A lysine projects from a loop just beyond a short helix in the target, a cell wall-associated hydrolase from Actinomycetes. The binder designed against this site was an antibody Fv, numbered here sequentially along each chain. Every statement about binding rests on computation rather than experiment, as does every structure.

Target sequence: MFELDPPDLRSSELWADAEFTERVAVACPLDLVLFNATQDAWGAHVGVCVGDDQILHLCAEVGHPVVWSWQEFAERKRYRTVVGIKRVVRRVDECPQP

Starting Fv: VH: DVHLQESGPGLVKPSQSLSLTCYVTGYSNTDGILLTWIRQFPGNKLEWMGYIDGRDLTLYNPSLKNRISITRDTSKNQFFLKLNSVTAEDTASYYCAATPTDTDDGAIYWGQGTTLTVSS VL: QIVLTQSPAIMSASPGEKVTLTCSASSTVDEDDLYWYQQKPGSSPKLWIYSASNLASGVPARFSGSGSGTSYSLTISSLEAEDGASYFCHQDELAPETFGGGTKLEIK

Predicted complex (target, then binder):
């Protein structure tokens, strides 16, 4: 099960993480996209790629989840810089098998 | 210091396309630049035309929809504006402006501009 | 689209006077997304104030910016002859980015 709001993970911690996520250059479905006004990961807004040119996010403008295109993010200064893209890797360390 | 210089033909006939080049020096990471085109009409009104970022994402003024194209060549630190199907209303001074995206210091660097006249 | 309105279009003042230029926005603009430019005839616009109140490099301390929401101002505390220019406000909060129509400040 994949969650949009993983516990205890801030945007800068998400960007720095190498244990549960990896940095990727091109967004595919279920990848996490970090948006900010600059390249700074601190305080970045996170969305989930759900298809070609479709990013699900909790939209502050309407107060509920919506799907935006890349262009709709670029129209807002606070989201116009893509800090980067993260891909969740399978978690193996929580279920060691004898 | 970041320096921008526009270059273009100066005169274009109606219905043709204008093509402008912006040369950027003094900044080695052009993927960290948001490059914007702005024009200023006779009478001094300023119009934001659009930009290209380091991921080649473009955003255009809806008033120019389907006529405008902004591109870049990162190997040459050059940025390009193409505007199709020009009319006399496109006569203006054209500027490129660079905004670094790796800092939050509000810096915006403008070129000197180049005047383009559309005339029969 | 956010419309920026500057009035008056032309203002005259004498050296030593305090001058305030205004910029009204059709909807709220964050201070971080509001800019001022100075432009002299024959030259490109030059960034003068960013984030509503921060002076760009090389701008004299007699200039200041203030405001929030839909109302912003550029103030010159004691006008100098070299301050004669057109001044434009600009927002980049929401595309299309927009500029005010400018105020031409003439020195008497």
């Amino acid at each position: 099960m994949f969650e949009l709001d993983p516990p205890d993970l801030r945007s800068s911690e998400l960007w720095a993480d190498a244990e549960f996520t990896e940095r990727v250059a091109v967004a595919c479905p279920l990848d996490l996209v970090l948006f900010n006004a600059t390249q700074d990961a601190w305080g970045a807004h996170v969305g989930v790629c759900v298809g070609d040119d479709q990013i699900l996010h909790l939209c502050a403008e309407v107060g509920h989840p919506v799907v935006w295109s890349w262009q709709e993010f670029a129209e807002r200064k606070r989201y116009r810089t893509v800090v980067g893209i993260k891909r969740v890797v399978r978690r193996v360390d929580e279920c060691p098998q004898p | 210091d970041v320096h921008l210089q526009e270059s273009g033909p100066g005169l274009v006939k109606p219905s043709q396309s204008l093509s402008l080049t912006c040369y950027v020096t003094g900044y080695s990471n052009t993927d960290g630049i948001l490059l914007t085109w702005i024009r200023q009409f006779p009478g001094n009104k300023l119009e934001w035309m659009g930009y290209i970022d380091g991921r080649d994402l473009t955003l255009y003024n809806p008033s120019l929809k389907n006529r405008i194209s902004i591109t870049r060549d990162t190997s040459k630190n050059q940025f390009f504006l193409k505007l199709n199907s020009v009319t006399a209303e496109d006569t203006a001074s054209y500027y490129c402006a660079a905004t670094p995206t790796d800092t939050d210091d509000g810096a915006i660097y403008w070129g000197q501009g180049t005047t383009l006249t559309v005339s029969s | 689209q956010i419309v920026l309105t500057q009035s008056p279009a032309i203002m005259s003042a004498s050296p030593g006077e305090k001058v305030t230029l205004t910029c009204s926005a059709s909807s709220t603009v964050d201070e971080d997304d509001l800019y001022w430019y100075q432009q002299k005839p024959g030259s490109s616009p030059k960034l003068w104030i960013y984030s509503a109140s921060n002076l760009a490099s090389g701008v004299p301390a007699r200039f200041s910016g203030s405001g929030s929401g839909t109302s912003y101002s550029l103030t010159i505390s004691s006008l100098e002859a070299e301050d004669g220019a057109s001044y434009f406000c600009h927002q980049d909060e929401l595309a299309p980015e927009t500029f005010g129509g400018g105020t031409k400040l003439e020195i008497k």

In the starting model, that lysine, Lys77, formed salt bridges with light-chain Asp33 and Asp92 and a hydrogen bond with light-chain Tyr35. The target's Arg80 paired with light-chain Asp92 and Glu97, while CDR-H2 lay across the helix bearing Ala74 and the strand bearing Val82. Each variant was made from the best design to that point, termed the parent.

## Variant 1: CDR-H3 and CDR-L1

Isoleucine in place of heavy-chain Thr101, threonine in place of heavy-chain Asp104, and histidines in place of light-chain Asp33 and Tyr35 gave a variant predicted to bind far worse than the parent. It could not be placed reliably on the target. In the parent, Thr101 had bonded backbone to backbone with the target's Gln39, and Asp104 had grazed Thr38. Histidine, being largely uncharged, probably replaced the partners of Lys77 poorly, although no substitution was tested alone.

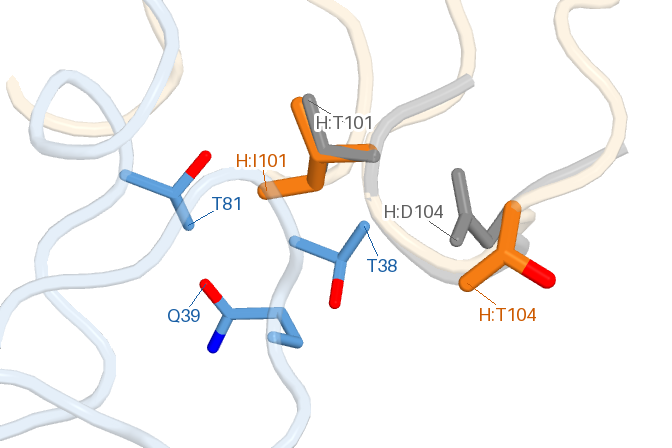
Heavy-chain isoleucine in place of Thr101 and threonine in place of Asp104 near target Thr38, Gln39 and Thr81, with old side chains gray, new ones orange and target residues blue. Only one of the repeated predictions is pictured each time, with dashes for its possible hydrogen bonds; some don't hold up in repeat predictions, and the text doesn't count them.

## Variant 2: CDR-H2

With isoleucine in place of heavy-chain Tyr51, proline in place of Arg55, phenylalanine in place of Leu57 and tyrosine in place of Leu59, the variant was a much poorer predicted binder than the parent. Tyr59 gained a hydrogen bond to the target's Glu75, but the bond from position 51 to the Ala74 backbone and the packing of position 55 on Val82 disappeared. Phe57 found no stable partner. Arg80 also lost heavy-chain Leu34 and light-chain Asp92, suggesting that the disturbance spread beyond the loop.

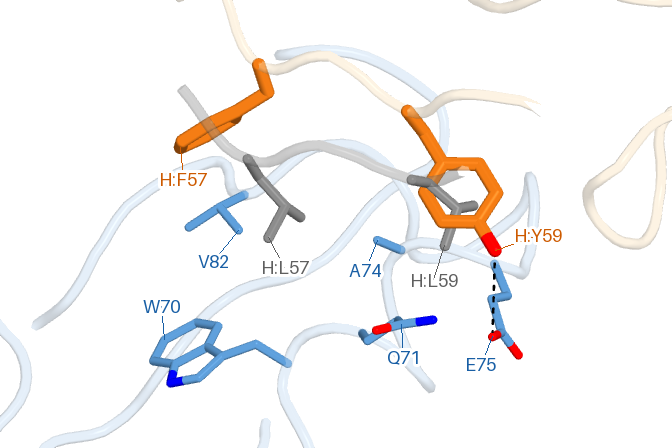
Heavy-chain tyrosine in place of Leu59 and phenylalanine in place of Leu57, with target Trp70, Gln71, Ala74 and Glu75.

## Variant 3: CDR-H1 and CDR-H2

Isoleucine in place of heavy-chain Thr30, with valine in place of Leu59, yielded a likely better binder in the model, and it became the parent. Position 30 made no lasting contact in either form. Leu59 had rested on the target's Gln71, Ala74 and Glu75; the shorter valine kept only Ala74, against which heavy-chain Leu57 now also settled. Closer nonpolar packing around that alanine may have helped, but the contacts did not clearly explain the gain.

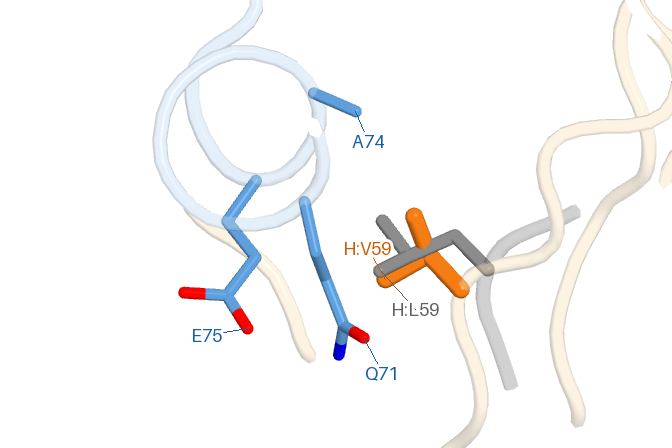
Heavy-chain valine in place of Leu59 beside target Gln71, Ala74 and Glu75.

## Variant 4: CDR-H2, CDR-H3 and CDR-L1

Aspartate in place of heavy-chain Arg55 and glutamate in place of Asp102 were combined with histidine in place of light-chain Asp33 and leucine in place of Tyr35. Modelling suggested that they greatly loosened binding, and it gave no trustworthy complex. Arg55 had leaned on the target's Val82, and Asp102 had brushed Gln39. As in variant 1, Lys77 was deprived of a carboxylate and a hydroxyl, a plausible shared cause.

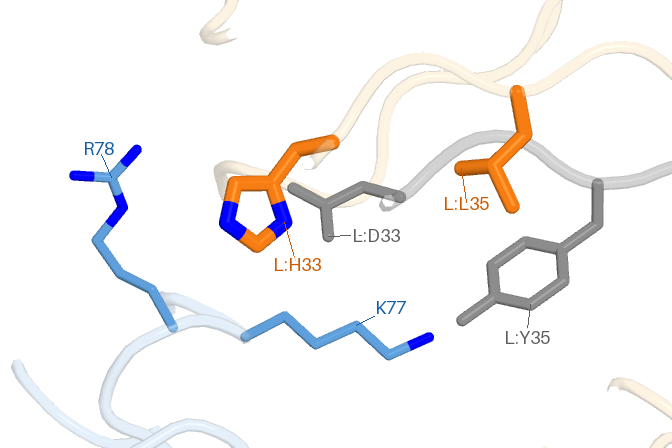
Light-chain histidine in place of Asp33 and leucine in place of Tyr35, with target Lys77 and Arg78.

## Variant 5: CDR-L1

With isoleucine in place of light-chain Leu34, predicted binding appeared unaffected, and the parent was kept. Although flanked by partners of Lys77, neither isomer engaged the target consistently.

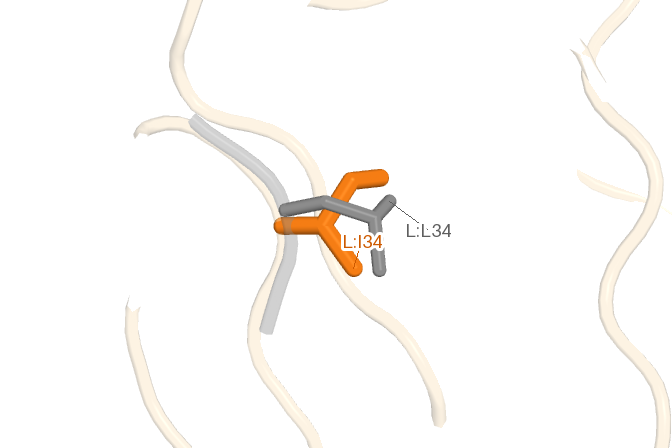
Light-chain isoleucine in place of Leu34, with no target residue near enough to draw.

## Variant 6: CDR-L3

The variant with threonine in place of light-chain Leu94 looked neither better nor worse than the parent in prediction, and was not retained. Leucine had packed against the target's Arg76, whereas threonine only skimmed it and Glu75. Heavy-chain Arg55 gained a hydrogen bond to the Arg80 backbone. Either this compensated, or the leucine had contributed little.

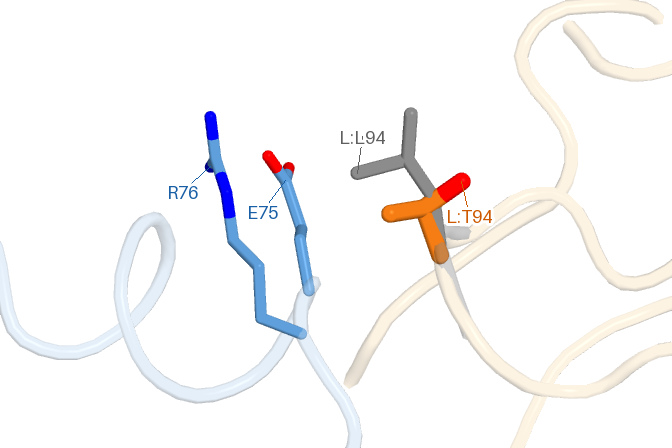
Light-chain threonine in place of Leu94 beside target Glu75 and Arg76.

## Variant 7: CDR-L1 and CDR-L3

Serine in place of light-chain Asp33, phenylalanine in place of Tyr35, valine in place of Glu93 and glycine in place of Ala95 were together expected to bind far worse than the parent. Positions 93 and 95 kept their backbone bonds to the target's Lys77 and Glu75, although glycine gave up the packing on Glu75 and heavy-chain Leu57 left Ala74. Ser33 lacked the charge for a salt bridge and Phe35 the hydroxyl for a hydrogen bond, and both scarcely reached Lys77. Backbone pairing apparently could not make up for these losses.

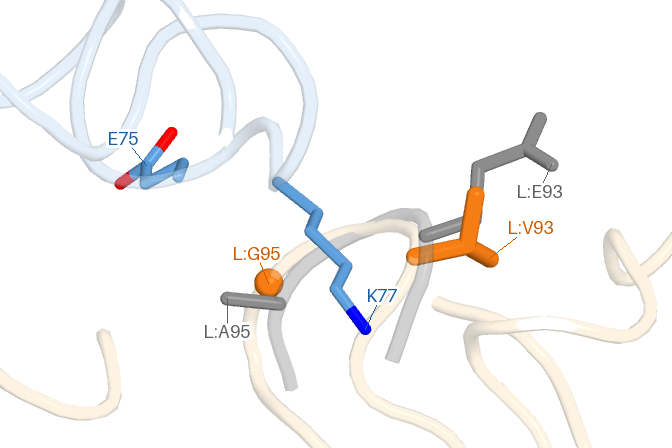
Light-chain valine in place of Glu93 and glycine in place of Ala95, with target Glu75 and Lys77.

## Variant 8: CDR-H2, CDR-H3 and CDR-L3

Alanine in place of heavy-chain Asp53, isoleucine in place of Val59 and arginine in place of Thr99, together with asparagine in place of light-chain Asp92, made a worse predicted binder than the parent. Neutral Asn92 lost the salt bridges to the target's Lys77 and Arg80. Ala53 withdrew from Arg80, while Arg99 brought a like charge close to it. These electrostatic costs probably outweighed the broader helix contact of Ile59 and a new salt bridge from heavy-chain Asp105 to Lys77.

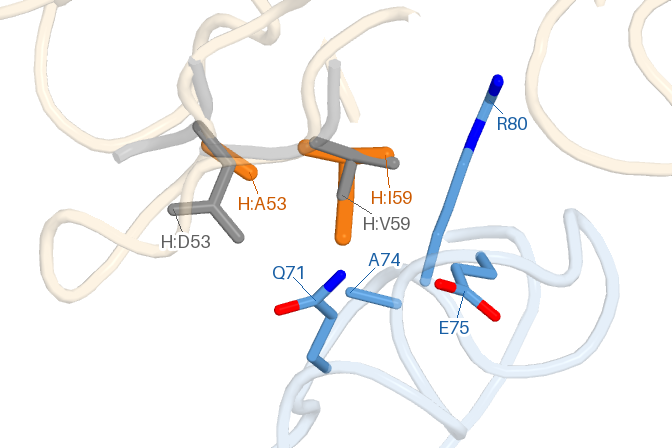
Heavy-chain isoleucine in place of Val59 and alanine in place of Asp53, with target Gln71, Ala74, Glu75 and Arg80.

## Variant 9: CDR-H2

Glutamine in place of heavy-chain Tyr51 was computed to be on par with the parent, which was kept. Glutamine only grazed the target's Ala74, losing the tyrosine's hydrogen bond to its backbone. That bond thus seemed dispensable, and its loss alone was unlikely to explain variant 2.

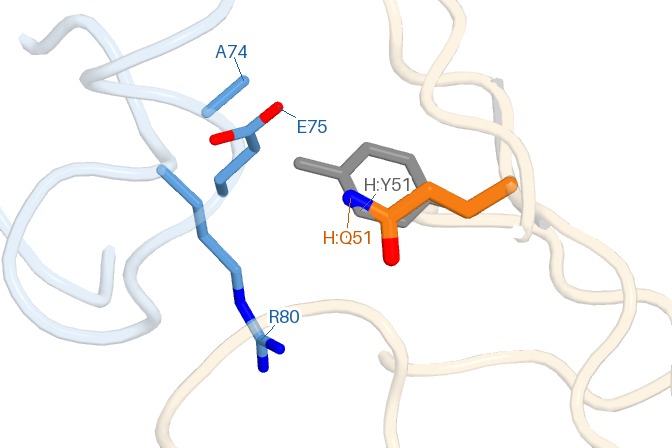
Heavy-chain glutamine in place of Tyr51 near target Ala74, Glu75 and Arg80.

## Variant 10: the heavy-chain loops and CDR-L3

Aspartate in place of heavy-chain Asn29, isoleucines in place of Val59 and Thr99, and glutamine in place of light-chain Glu93 left modelled binding essentially unchanged, so the parent stood. Position 29 remained out of contact, and Gln93 preserved the backbone bond to the target's Lys77. Ile59 again extended to Gln71 and Glu75, without evident benefit. Uncharged Ile99 sat at the edge of Arg80, as threonine had, consistent with charge having mattered in variant 8.

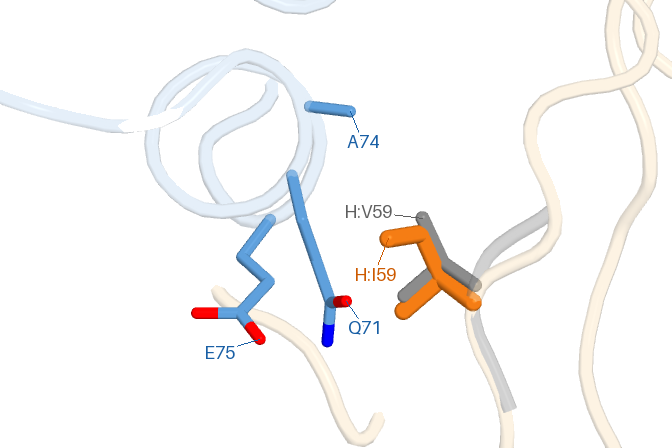
Heavy-chain isoleucine in place of Val59 against target Gln71, Ala74 and Glu75.

## Variant 11: the heavy-chain loops

With aspartate in place of heavy-chain Leu34, threonine in place of Arg55, proline in place of Leu57 and isoleucine in place of Thr103, predicted binding appeared sharply diminished. Asp34 did not pair with the target's Arg80, on which leucine had packed. Thr55 left Val82, Pro57 kept Ala74 but lost Trp70, and Ile103 lost a marginal contact with Thr38. The hydrogen bonds of heavy-chain Tyr51 and Thr101 and the bridge from light-chain Asp92 to Arg80 also vanished. The interface had probably shifted, and a new bridge from heavy-chain Asp104 to Lys77 did not offset this.

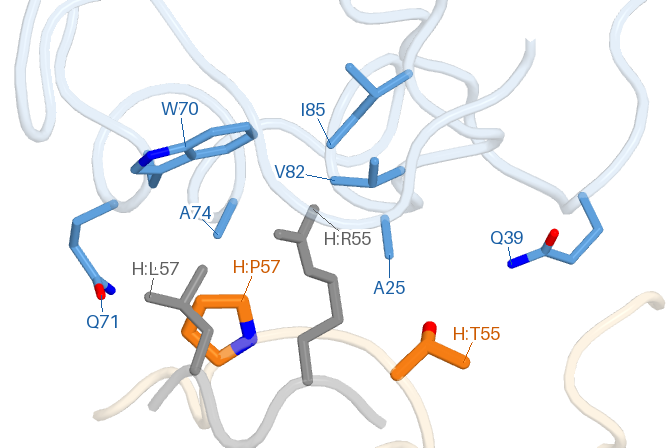
Heavy-chain proline in place of Leu57 and threonine in place of Arg55, with target Gln39, Trp70, Ala74 and Val82.

## Variant 12: CDR-H1, CDR-H2 and CDR-L3

The variant with leucine in place of heavy-chain Gly32, tryptophan in place of Arg55, isoleucine in place of Leu57 and glutamine in place of light-chain Glu93 looked like a better binder in prediction, and became the parent. Leu32 packed on the target's Gln39, where glycine had offered no side chain. Trp55 spread over Val82, Gly84 and Ile85 and hydrogen-bonded to the Val82 backbone. Ile57 held Trp70 but not Ala74, heavy-chain Val59 reached Glu75, and Gln93 kept its backbone bond. Added buried surface plausibly helped, though no single substitution could be credited.

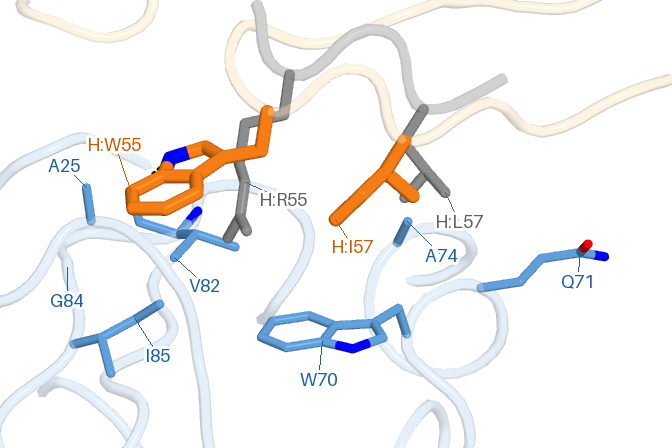
Heavy-chain tryptophan in place of Arg55 and isoleucine in place of Leu57, with target Trp70, Val82, Gly84 and Ile85.

## Variant 13: CDR-H2

Threonine in place of heavy-chain Asp53 was predicted to bind better than the parent and was carried forward. Aspartate had lain at the fringe of the target's Arg80 without forming a salt bridge. Threonine lightly touched both Arg80 and Ala74, and heavy-chain Ile57 gained packing on Ala74. Removing an unpaired charge may have let the loop sit closer to the helix.

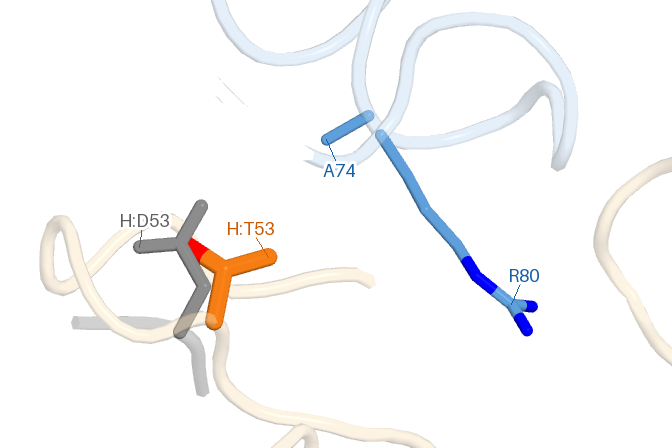
Heavy-chain threonine in place of Asp53 near target Ala74 and Arg80.

## Variant 14: CDR-L3

With aspartate in place of light-chain Leu94, the variant was about as good a predicted binder as the parent, which was retained. The packing on the target's Arg76 faded and no salt bridge replaced it, while heavy-chain Ile57 picked up Gln71. As in variant 6, this position seemed tolerant.

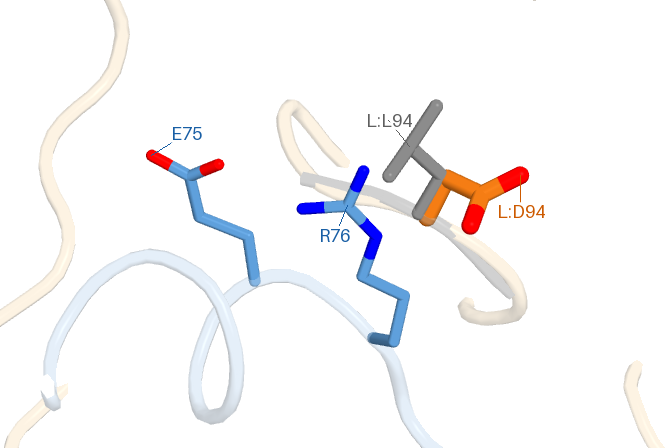
Light-chain aspartate in place of Leu94 beside target Glu75 and Arg76.

## Variant 15: CDR-H2

Arginine in place of heavy-chain Trp55 was likely level with the parent, according to the model, and was not adopted. Arginine still packed on the target's Val82, lost Ile85, and hydrogen-bonded to the backbone of Ala25 instead of Val82. Either long side chain apparently served, so tryptophan alone probably did not account for the gain in variant 12.

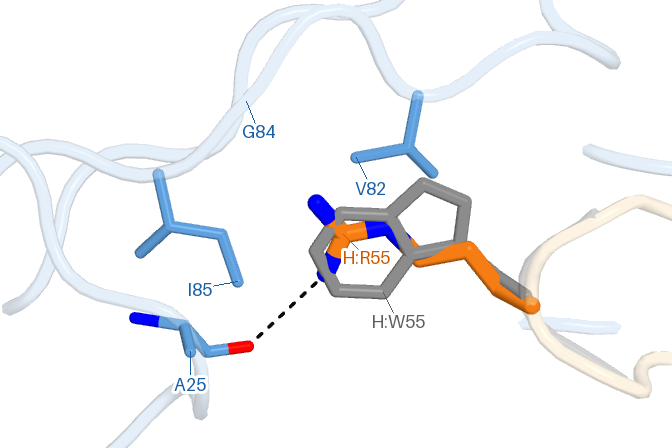
Heavy-chain arginine in place of Trp55, with target Ala25, Val82 and Ile85.

## The resulting design

The best design was variant 13, which carried the substitutions of variants 3 and 12 as well as its own. Its interface was modelled with confidence, and it was predicted to bind far better than the starting Fv.

Final Fv: VH: DVHLQESGPGLVKPSQSLSLTCYVTGYSNIDLILLTWIRQFPGNKLEWMGYITGWDITVYNPSLKNRISITRDTSKNQFFLKLNSVTAEDTASYYCAATPTDTDDGAIYWGQGTTLTVSS VL: QIVLTQSPAIMSASPGEKVTLTCSASSTVDEDDLYWYQQKPGSSPKLWIYSASNLASGVPARFSGSGSGTSYSLTISSLEAEDGASYFCHQDQLAPETFGGGTKLEIK

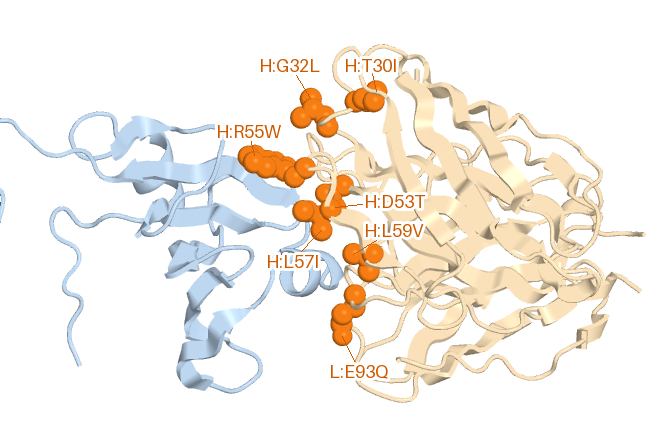
The final complex, with the target pale blue, the binder pale orange and side chains differing from the start as orange spheres.

The predictions favored surrounding the target's Lys77 and Arg80 with light-chain carboxylates at positions 33, 92 and 97, supported by the Tyr35 hydroxyl and heavy-chain Leu34. Every variant that altered one of these fared worse, though always alongside other substitutions, and Glu97 was never varied. Light-chain positions 93 and 95 and heavy-chain position 101 supplied backbone hydrogen bonds, while light-chain position 94 and heavy-chain position 51 tolerated the replacements tried singly.

On the heavy chain, the models favored aliphatic residues at 57 and 59 over the target's Trp70 and Ala74, tryptophan or arginine at 55 against Val82, and threonine over aspartate at 53. Leucine at 32 against Gln39 accompanied a gain. They argued against neutralizing the partners of Lys77 and placing positive charge beside Arg80, and, more tentatively, against short side chains at heavy-chain position 55 or prolines in CDR-H2.